Interviewer: The target is a DUF2147 domain-containing protein from Burkholderiales genera incertae sedis, possibly a single domain of it, and the design is a 69-residue minibinder.

Target: TKELKSEVVITEKDGVLTGRIEKLLRKGADPNRRCTACTDDRKDQPMVGLEIIRGVRKVEGKDVWEGGTILDPESGKTYNVRLTPVEGGAKLEVRGSVLFIGRTQTWVRAQ

Starting binder: EEEEEDEAFLRAAFNALMARPEALAVLLLDDDGDMYAAWRLDDRTARVFVTKADGRQRSVTMRPSDSSS

Computed backbone of the complex, before any changes:
């Protein structure tokens, strides 16, 4: 039986997407767990409410959000992220990259 | 079955999104590296996505089945 790990909520303000951990979902999770692996302004901050997606902006004239990062709070590493709802929303490209060179994979629909 | 679990998690993501009118999207992550996302289209609909750790993705537009306005 698979178990959900976390819930992340993404909001938009002034064209910028921010994603925060809303809940830790594992049974028995410590709601006071902190990001000890983080090395920036998020160091030692609580996981719940932690801002893990930052700076993702809509590209003018395109239906894509990019320029942002996603933090893996367990490793403290950040990755580039790009959200591209293409083909009328049938495909969503989500990429993490350890390096500044990321490759967005256009998805085929399942089925 | 896997498809039934996926639909349940997608509905959970959808419901979490609908409970937060100002949210653009909700992501649920699991232990296998699968991601279940609901991306808002308007105040009552969302495109929901499951992205498997191996890279497969499926999506569908979802609406409240019993919503009241």
């Amino acid at each position: 039986t698979k178990e959900l790990k976390s819930e992340v909520v993404i909001t938009e303000k002034d064209g910028v997407l921010t994603g925060r951990i809303e809940k830790l979902l594992r049974k028995g999770a410590d709601p006071n767990r902190r990001c000890t692996a983080c090395t920036d302004d998020r160091k030692d901050q609580p996981m719940v409410g932690l801002e893990i997606i930052r700076g993702v902006r809509k590209v003018e004239g395109k239906d894509v959000w990019e320029g942002g990062t996603i933090l893996d709070p367990e490793s403290g590493k950040t990755y580039n992220v790009r959200l591209t709802p293409v083909e009328g929303g049938a495909k969503l490209e989500v990429r993490g990259s350890v390096l500044f060179i990321g490759r967005t994979q256009t998805w085929v629909r399942a089925q | 079955e896997e498809e039934e679990e996926d639909e349940a998690f997608l509905r959970a993501a959808f419901n979490a999104l609908m409970a937060r009118p100002e949210a653009l999207a909700v992501l649920l992550l699991d232990d296998d590296g699968d991601m279940y996302a609901a991306w808002r289209l308007d105040d009552r609909t969302a495109r929901v996505f499951v992205t498997k750790a191996d890279g497969r993705q499926r999506s569908v537009t979802m609406r409240p089945s019993d919503s009241s306005s």

Where is the site?

Designer: The binder's first strand pairs with the target strand running from Lys5 to Ile10, and its helix lies against target Lys2 and Leu4. Every structure and binding outcome here is computed, not measured.

Interviewer: Edits always name binder residues. What does p.Leu28Phe + p.Met35Arg do?

Designer: Leu28 rests against target Leu4 and Glu7, while Met35 has no stable partner. The score is essentially unchanged. Phe28 also reaches target Leu25, without evident benefit, and Arg35 stays unengaged.

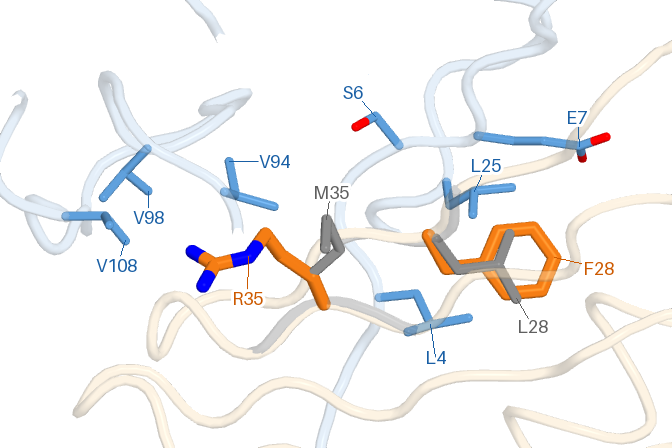
Close-up of p.Leu28Phe + p.Met35Arg near target Leu4, Glu7 and Leu25, with old side chains gray, new ones orange and target residues blue. These views use one predicted model apiece and draw its polar contacts as dashes; a bond that most other predictions lack is treated as absent in the text.

Interviewer: And p.Leu28Phe + p.Asp32Ile?

Designer: Leu28 starts as before, and loop residue Asp32 grazes target Lys2. This ties with the baseline, still the starting design. Phe28 again reaches target Leu25 and Ile32 meets Lys2, but binder Asp30 stops leaning on that lysine.

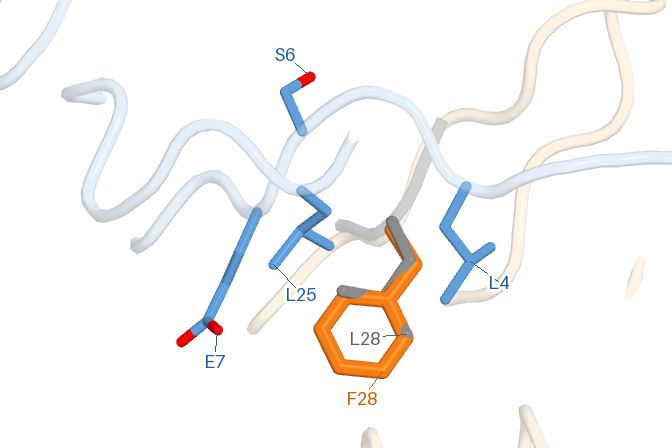
Edit p.Leu28Phe beside target Leu4, Glu7 and Leu25.

Interviewer: What about p.Leu28Lys + p.Arg58Pro?

Designer: Besides Leu28, this replaces fourth-strand Arg58, which skims target Ala110. Predicted binding holds level. Lys28 forms a salt bridge with target Glu7, and a shifted pose brings the binder's helix onto target Trp107, for no net gain.

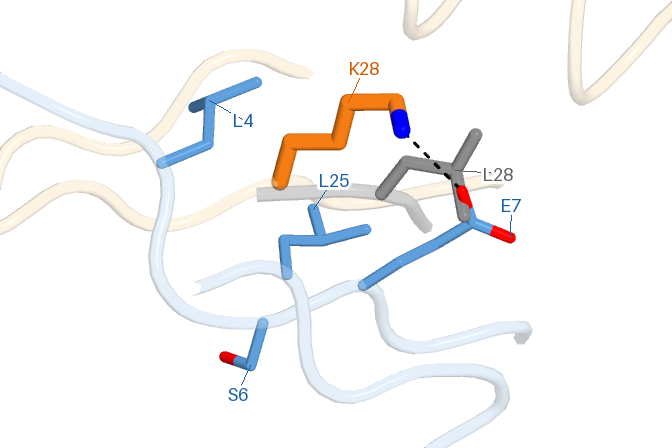
Edit p.Leu28Lys beside target Leu4 and Glu7.

Interviewer: How does p.Glu1Ser + p.Asp32Glu fare?

Designer: Terminal Glu1 has no lasting contact, and Asp32 only brushes target Lys2. The modelled interface improves, making this the baseline. Glu32 lies against Lys2, and binder Asp31 gains a hydrogen bond to target Glu3's backbone and contact with Lys5. Ser1 stays free, so the longer acid's reach may be responsible, though neither edit is isolated.

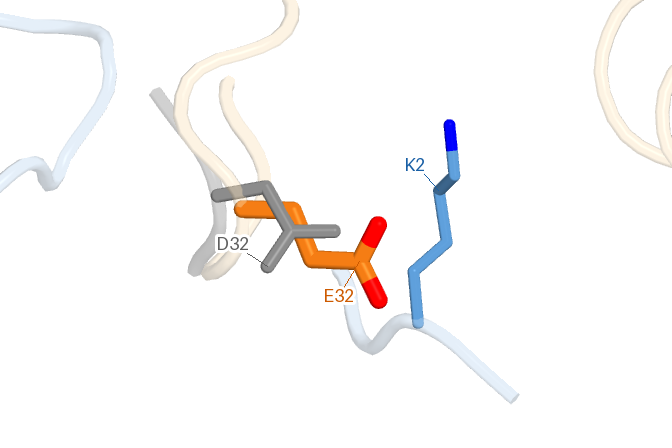
Edit p.Asp32Glu beside target Lys2.

Interviewer: What happens with p.Arg20Gly + p.Gly33Pro?

Designer: Loop residue Arg20 touches target Val9 and pairs with Glu22; second-strand Gly33 grazes target Arg103. The variant is far inferior by the score. No reliable pose emerges, so a lost salt bridge and a proline-strained strand are only possible causes.

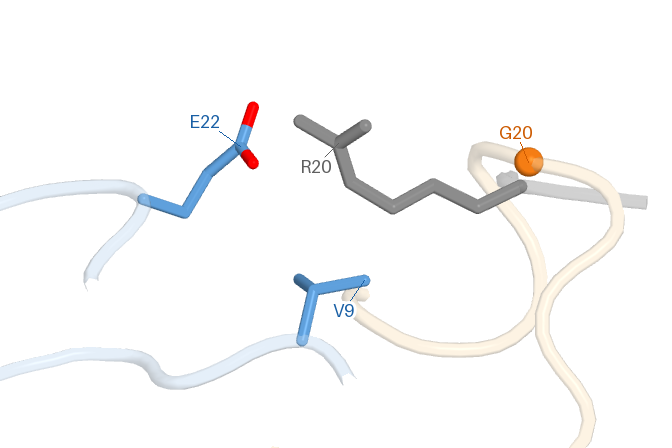
Edit p.Arg20Gly with target Val9 and Glu22.

Interviewer: And p.Leu24Ile + p.Leu29Val?

Designer: Both make backbone hydrogen bonds, Leu24 to target Ile10 and Leu29 to Lys5 and Ser6. Leu24 also touches target Leu17. The score stays about level. The bonds persist and Ile24 adds target Thr11, suggesting that the pairing tolerates these beta-branched side chains.

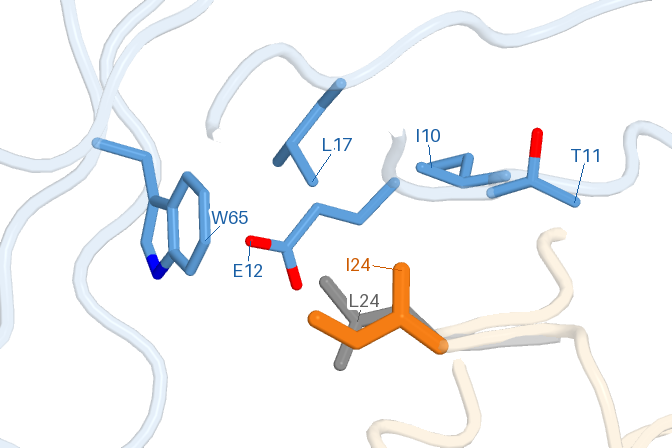
Edit p.Leu24Ile near target Ile10, Thr11 and Leu17.

Interviewer: What of p.Ala23Met + p.Phe49Met?

Designer: Loop residue Ala23 skims target Val9 through Thr11, and third-strand Phe49 covers target Lys91 and Leu92. The modelled interface deteriorates. The pose shifts, with Met23 on target Val9 and Met49 over at Phe100. The ring may have helped seat the binder's sheet.

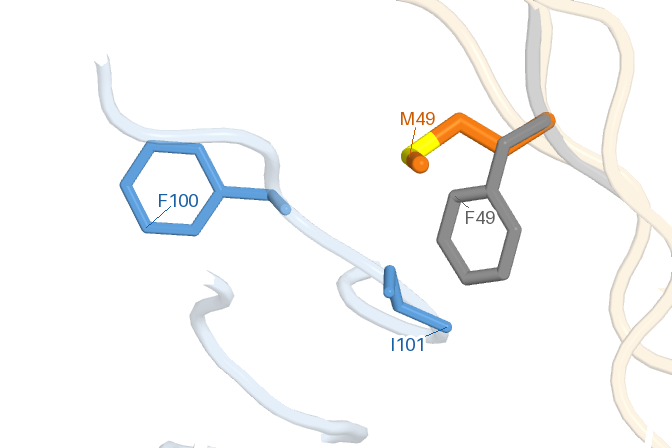
Edit p.Phe49Met near target Phe100 and Ile101, with the old binder overlaid on the new pose.

Interviewer: What comes of p.Leu24Gln + p.Leu29Phe?

Designer: These are the same strand-pairing leucines, and only Leu24 adds packing, against target Ile10 and Leu17. The design is predicted to bind more tightly and becomes the baseline. Gln24 preserves those contacts, while Phe29 reaches target Val8 and Phe100. Covering that hydrophobic patch plausibly helps, although the edits' contributions cannot be separated.

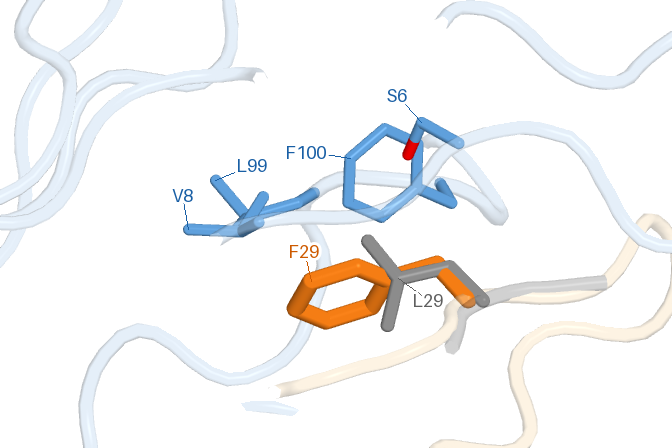
Edit p.Leu29Phe near target Val8 and Phe100.

Interviewer: How about p.Glu7Ala + p.Phe9Tyr?

Designer: In the binder's helix, Glu7 lacks a steady partner and Phe9 lies against target Lys2 and Leu4. Predicted binding is much the same, although Tyr9 adds a hydrogen bond to Lys2's backbone.

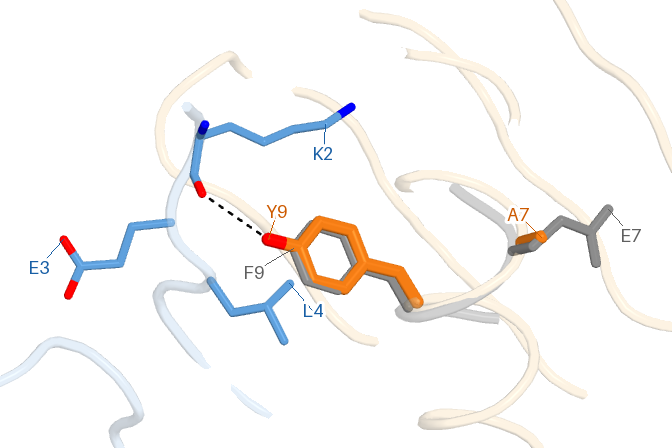
Edits p.Glu7Ala + p.Phe9Tyr with target Lys2 and Leu4.

Interviewer: And the round with p.Asp31Arg + p.Trp39His?

Designer: Loop residue Asp31 hydrogen-bonds to target Glu3 despite their like charges. Second-strand Trp39 nestles among target Leu17, Trp65, Leu83 and Pro85. The modelled interface deteriorates sharply. Arg31 gains a salt bridge to Glu3, but His39 merely grazes target Ala90. Vacating the hydrophobic patch probably outweighs the better charge match.

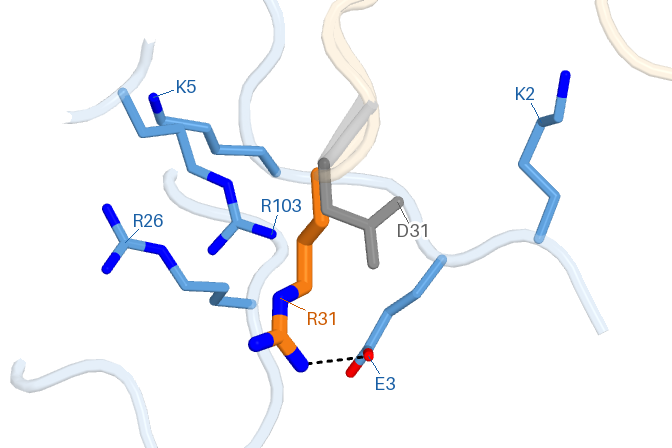
Edit p.Asp31Arg near target Glu3, Lys5 and Arg26.

Interviewer: What does p.Leu28His + p.Tyr36Gln do?

Designer: Leu28 touches target Leu4 and Glu7, and second-strand Tyr36 hydrogen-bonds to target Lys2. The score hardly moves. His28 gains a hydrogen bond to Glu7 while Gln36 loses the one to Lys2, perhaps an even trade.

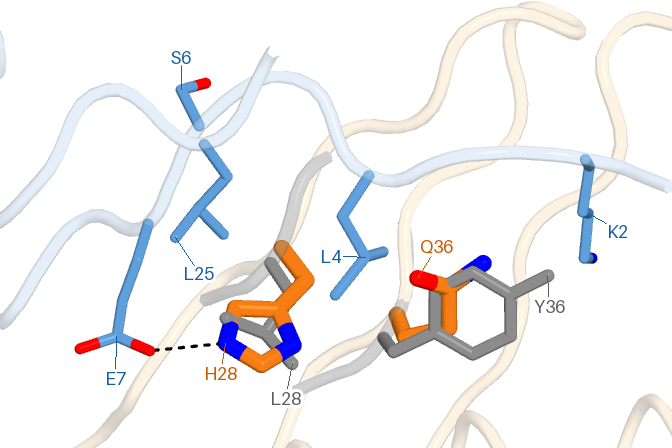
Edits p.Leu28His + p.Tyr36Gln near target Lys2, Leu4 and Glu7.

Interviewer: And p.Ala23Arg + p.Asp30Tyr?

Designer: Ala23 brushes the target strand, and first-strand Asp30 touches target Leu4. This variant is predicted to bind more weakly. Arg23 pairs with target Glu22 and Tyr30 spreads across Lys2 through Leu4. However, binder Asp6 and Arg20 lose their salt bridges to target Lys2 and Glu7 respectively, so the larger side chains may crowd useful neighbors.

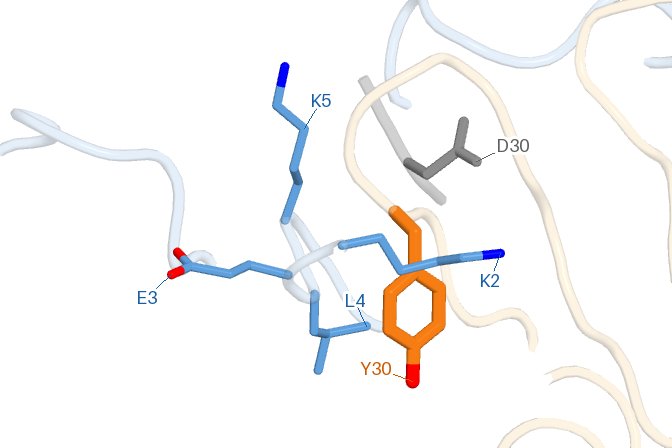
Edit p.Asp30Tyr beside target Lys2, Glu3 and Leu4.

Interviewer: What about p.Arg20Tyr + p.Gln24Asn?

Designer: In this baseline, Arg20 forms salt bridges with target Glu7 and Glu22, and Gln24 rests on target Ile10 and Leu17. The result is inferior by the score. Tyr20 hydrogen-bonds to both acids, while Asn24 trades packing against Ile10 for bonds to target Glu12. A neutral hydroxyl may be a poor substitute for arginine's charge.

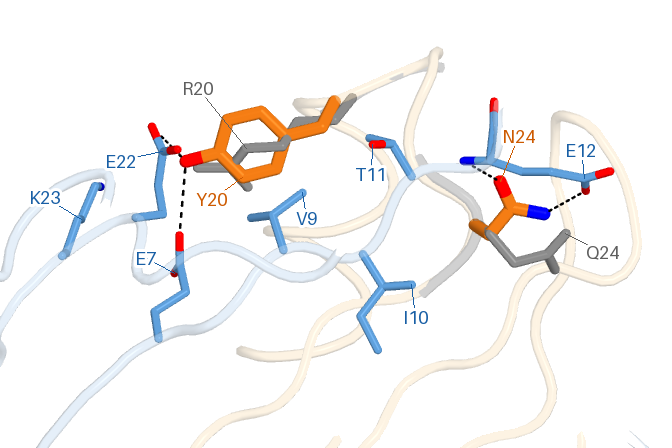
Edits p.Arg20Tyr + p.Gln24Asn near target Glu7, Ile10, Glu12 and Glu22.

Interviewer: How does p.Phe9Tyr + p.Glu22Ala go?

Designer: Phe9 contacts target Lys2 and Leu4, and the binder's own Glu22, in a loop, skims target Thr11. The modelled interface is about as good as before. Both replacements keep those contacts, which probably explains the tie.

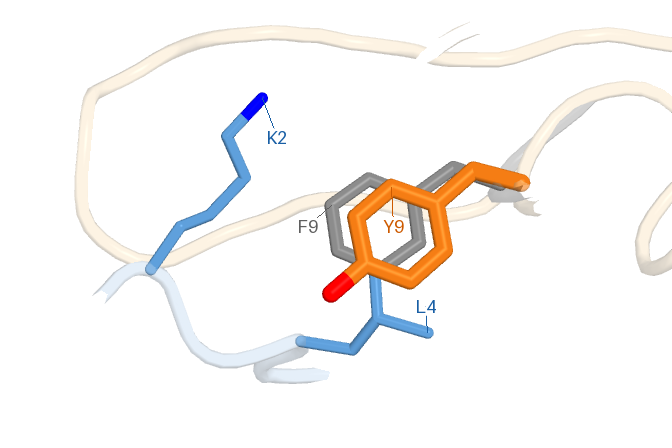
Edit p.Phe9Tyr beside target Lys2 and Leu4.

Interviewer: And p.Leu27Ile + p.Glu32Ala?

Designer: Leu27 pairs its backbone with target Val8 and touches Ile10; Glu32 leans on target Lys2. Predicted binding is comparable. Those contacts all survive, so this baseline apparently does not need an acid at binder position 32.

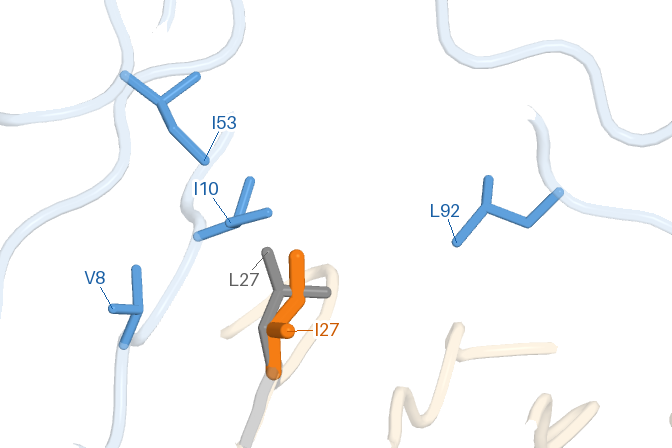
Edit p.Leu27Ile near target Val8 and Ile10.

Interviewer: What follows from p.Trp39Tyr + p.Arg47Leu?

Designer: Trp39 occupies the patch around target Trp65 and Leu83, and third-strand Arg47 touches target Gly89. The modelled interface deteriorates. Leu47 meets target Ala90, but Tyr39 finds no stable contact, suggesting that a single ring cannot span the patch.

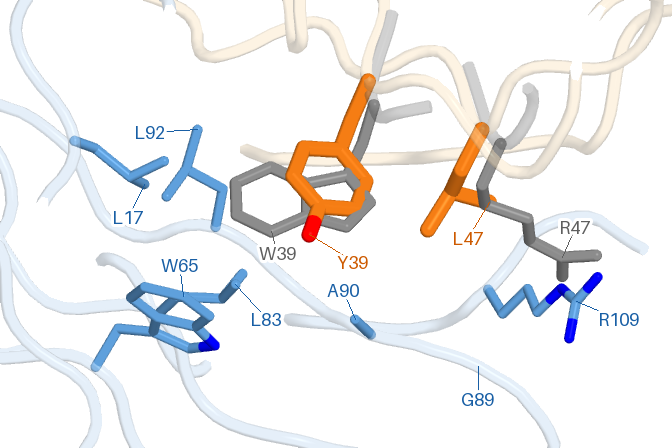
Edits p.Trp39Tyr + p.Arg47Leu with target Trp65, Leu83, Gly89 and Ala90.

Interviewer: What of p.Glu2Asn + p.Glu32Gln?

Designer: The binder's helical Glu2 has no regular partner, and Glu32 touches target Lys2. The score is effectively unchanged. Asn2 stays free and Gln32 keeps the contact, again suggesting that the charge is dispensable.

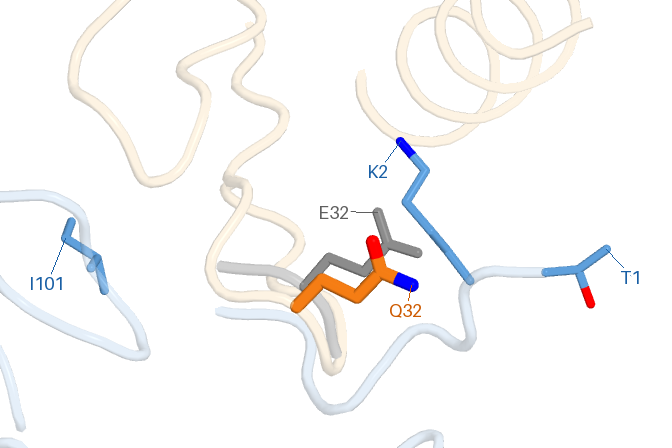
Edit p.Glu32Gln near target Thr1 and Lys2.

Interviewer: And p.Ala25Ile + p.Phe29Tyr?

Designer: First-strand Ala25 pairs with target Ile10, and Phe29 covers target Val8 and Phe100. The design is predicted to bind more weakly. Ile25 retains its contacts, but Tyr29 loses Val8 and binder Trp39 loses target Leu17. Either the polar hydroxyl or isoleucine's bulk could be disturbing the fit.

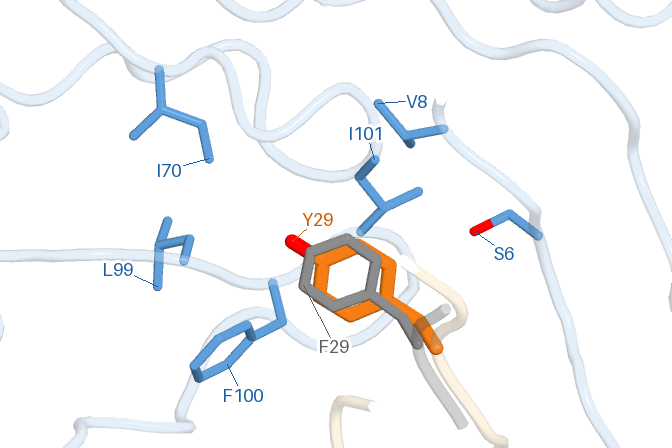
Edit p.Phe29Tyr near target Val8 and Phe100.

Interviewer: Which design comes out best overall?

Designer: The one carrying p.Glu1Ser + p.Leu24Gln + p.Leu29Phe + p.Asp32Glu. It is superior to the start by the score, and its interface is confidently predicted.

Final binder: SEEEEDEAFLRAAFNALMARPEAQAVLLFDDEGDMYAAWRLDDRTARVFVTKADGRQRSVTMRPSDSSS

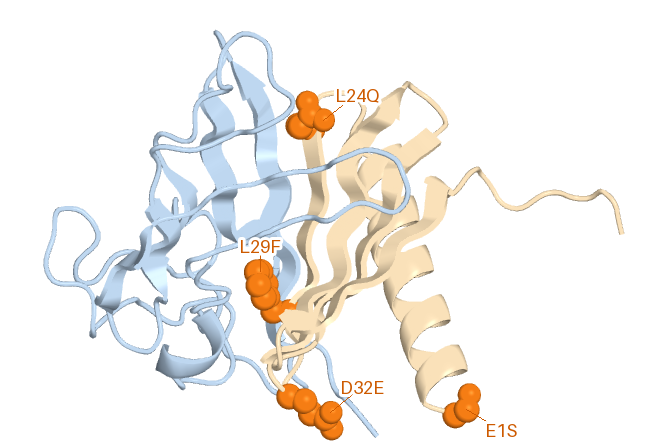
The final complex, with the target pale blue, the binder pale orange and side chains that differ from the start as orange spheres.

Interviewer: So what does this target want from a binder?

Designer: The predictions favor backbone pairing from binder positions 24 to 29, supported by large hydrophobic rings: Phe29 on target Val8 and Phe100, Trp39 on target Leu17, Trp65, Leu83 and Pro85, and Phe49 on target Lys91 and Leu92. They also favor matched charges, with binder Arg20 facing target Glu7 and Glu22, and binder Asp6 and Asp34 around target Lys2.

Binder positions 28 and 32 accept varied side chains, and position 24 accommodates leucine, isoleucine or glutamine. Since the edits come in pairs, individual blame is an inference, but the predictions argue against smaller rings at 39, losing the ring at 49 or the charge at 20, proline at 33, a hydroxyl at 29, and extra bulk at 23, 25 or 30.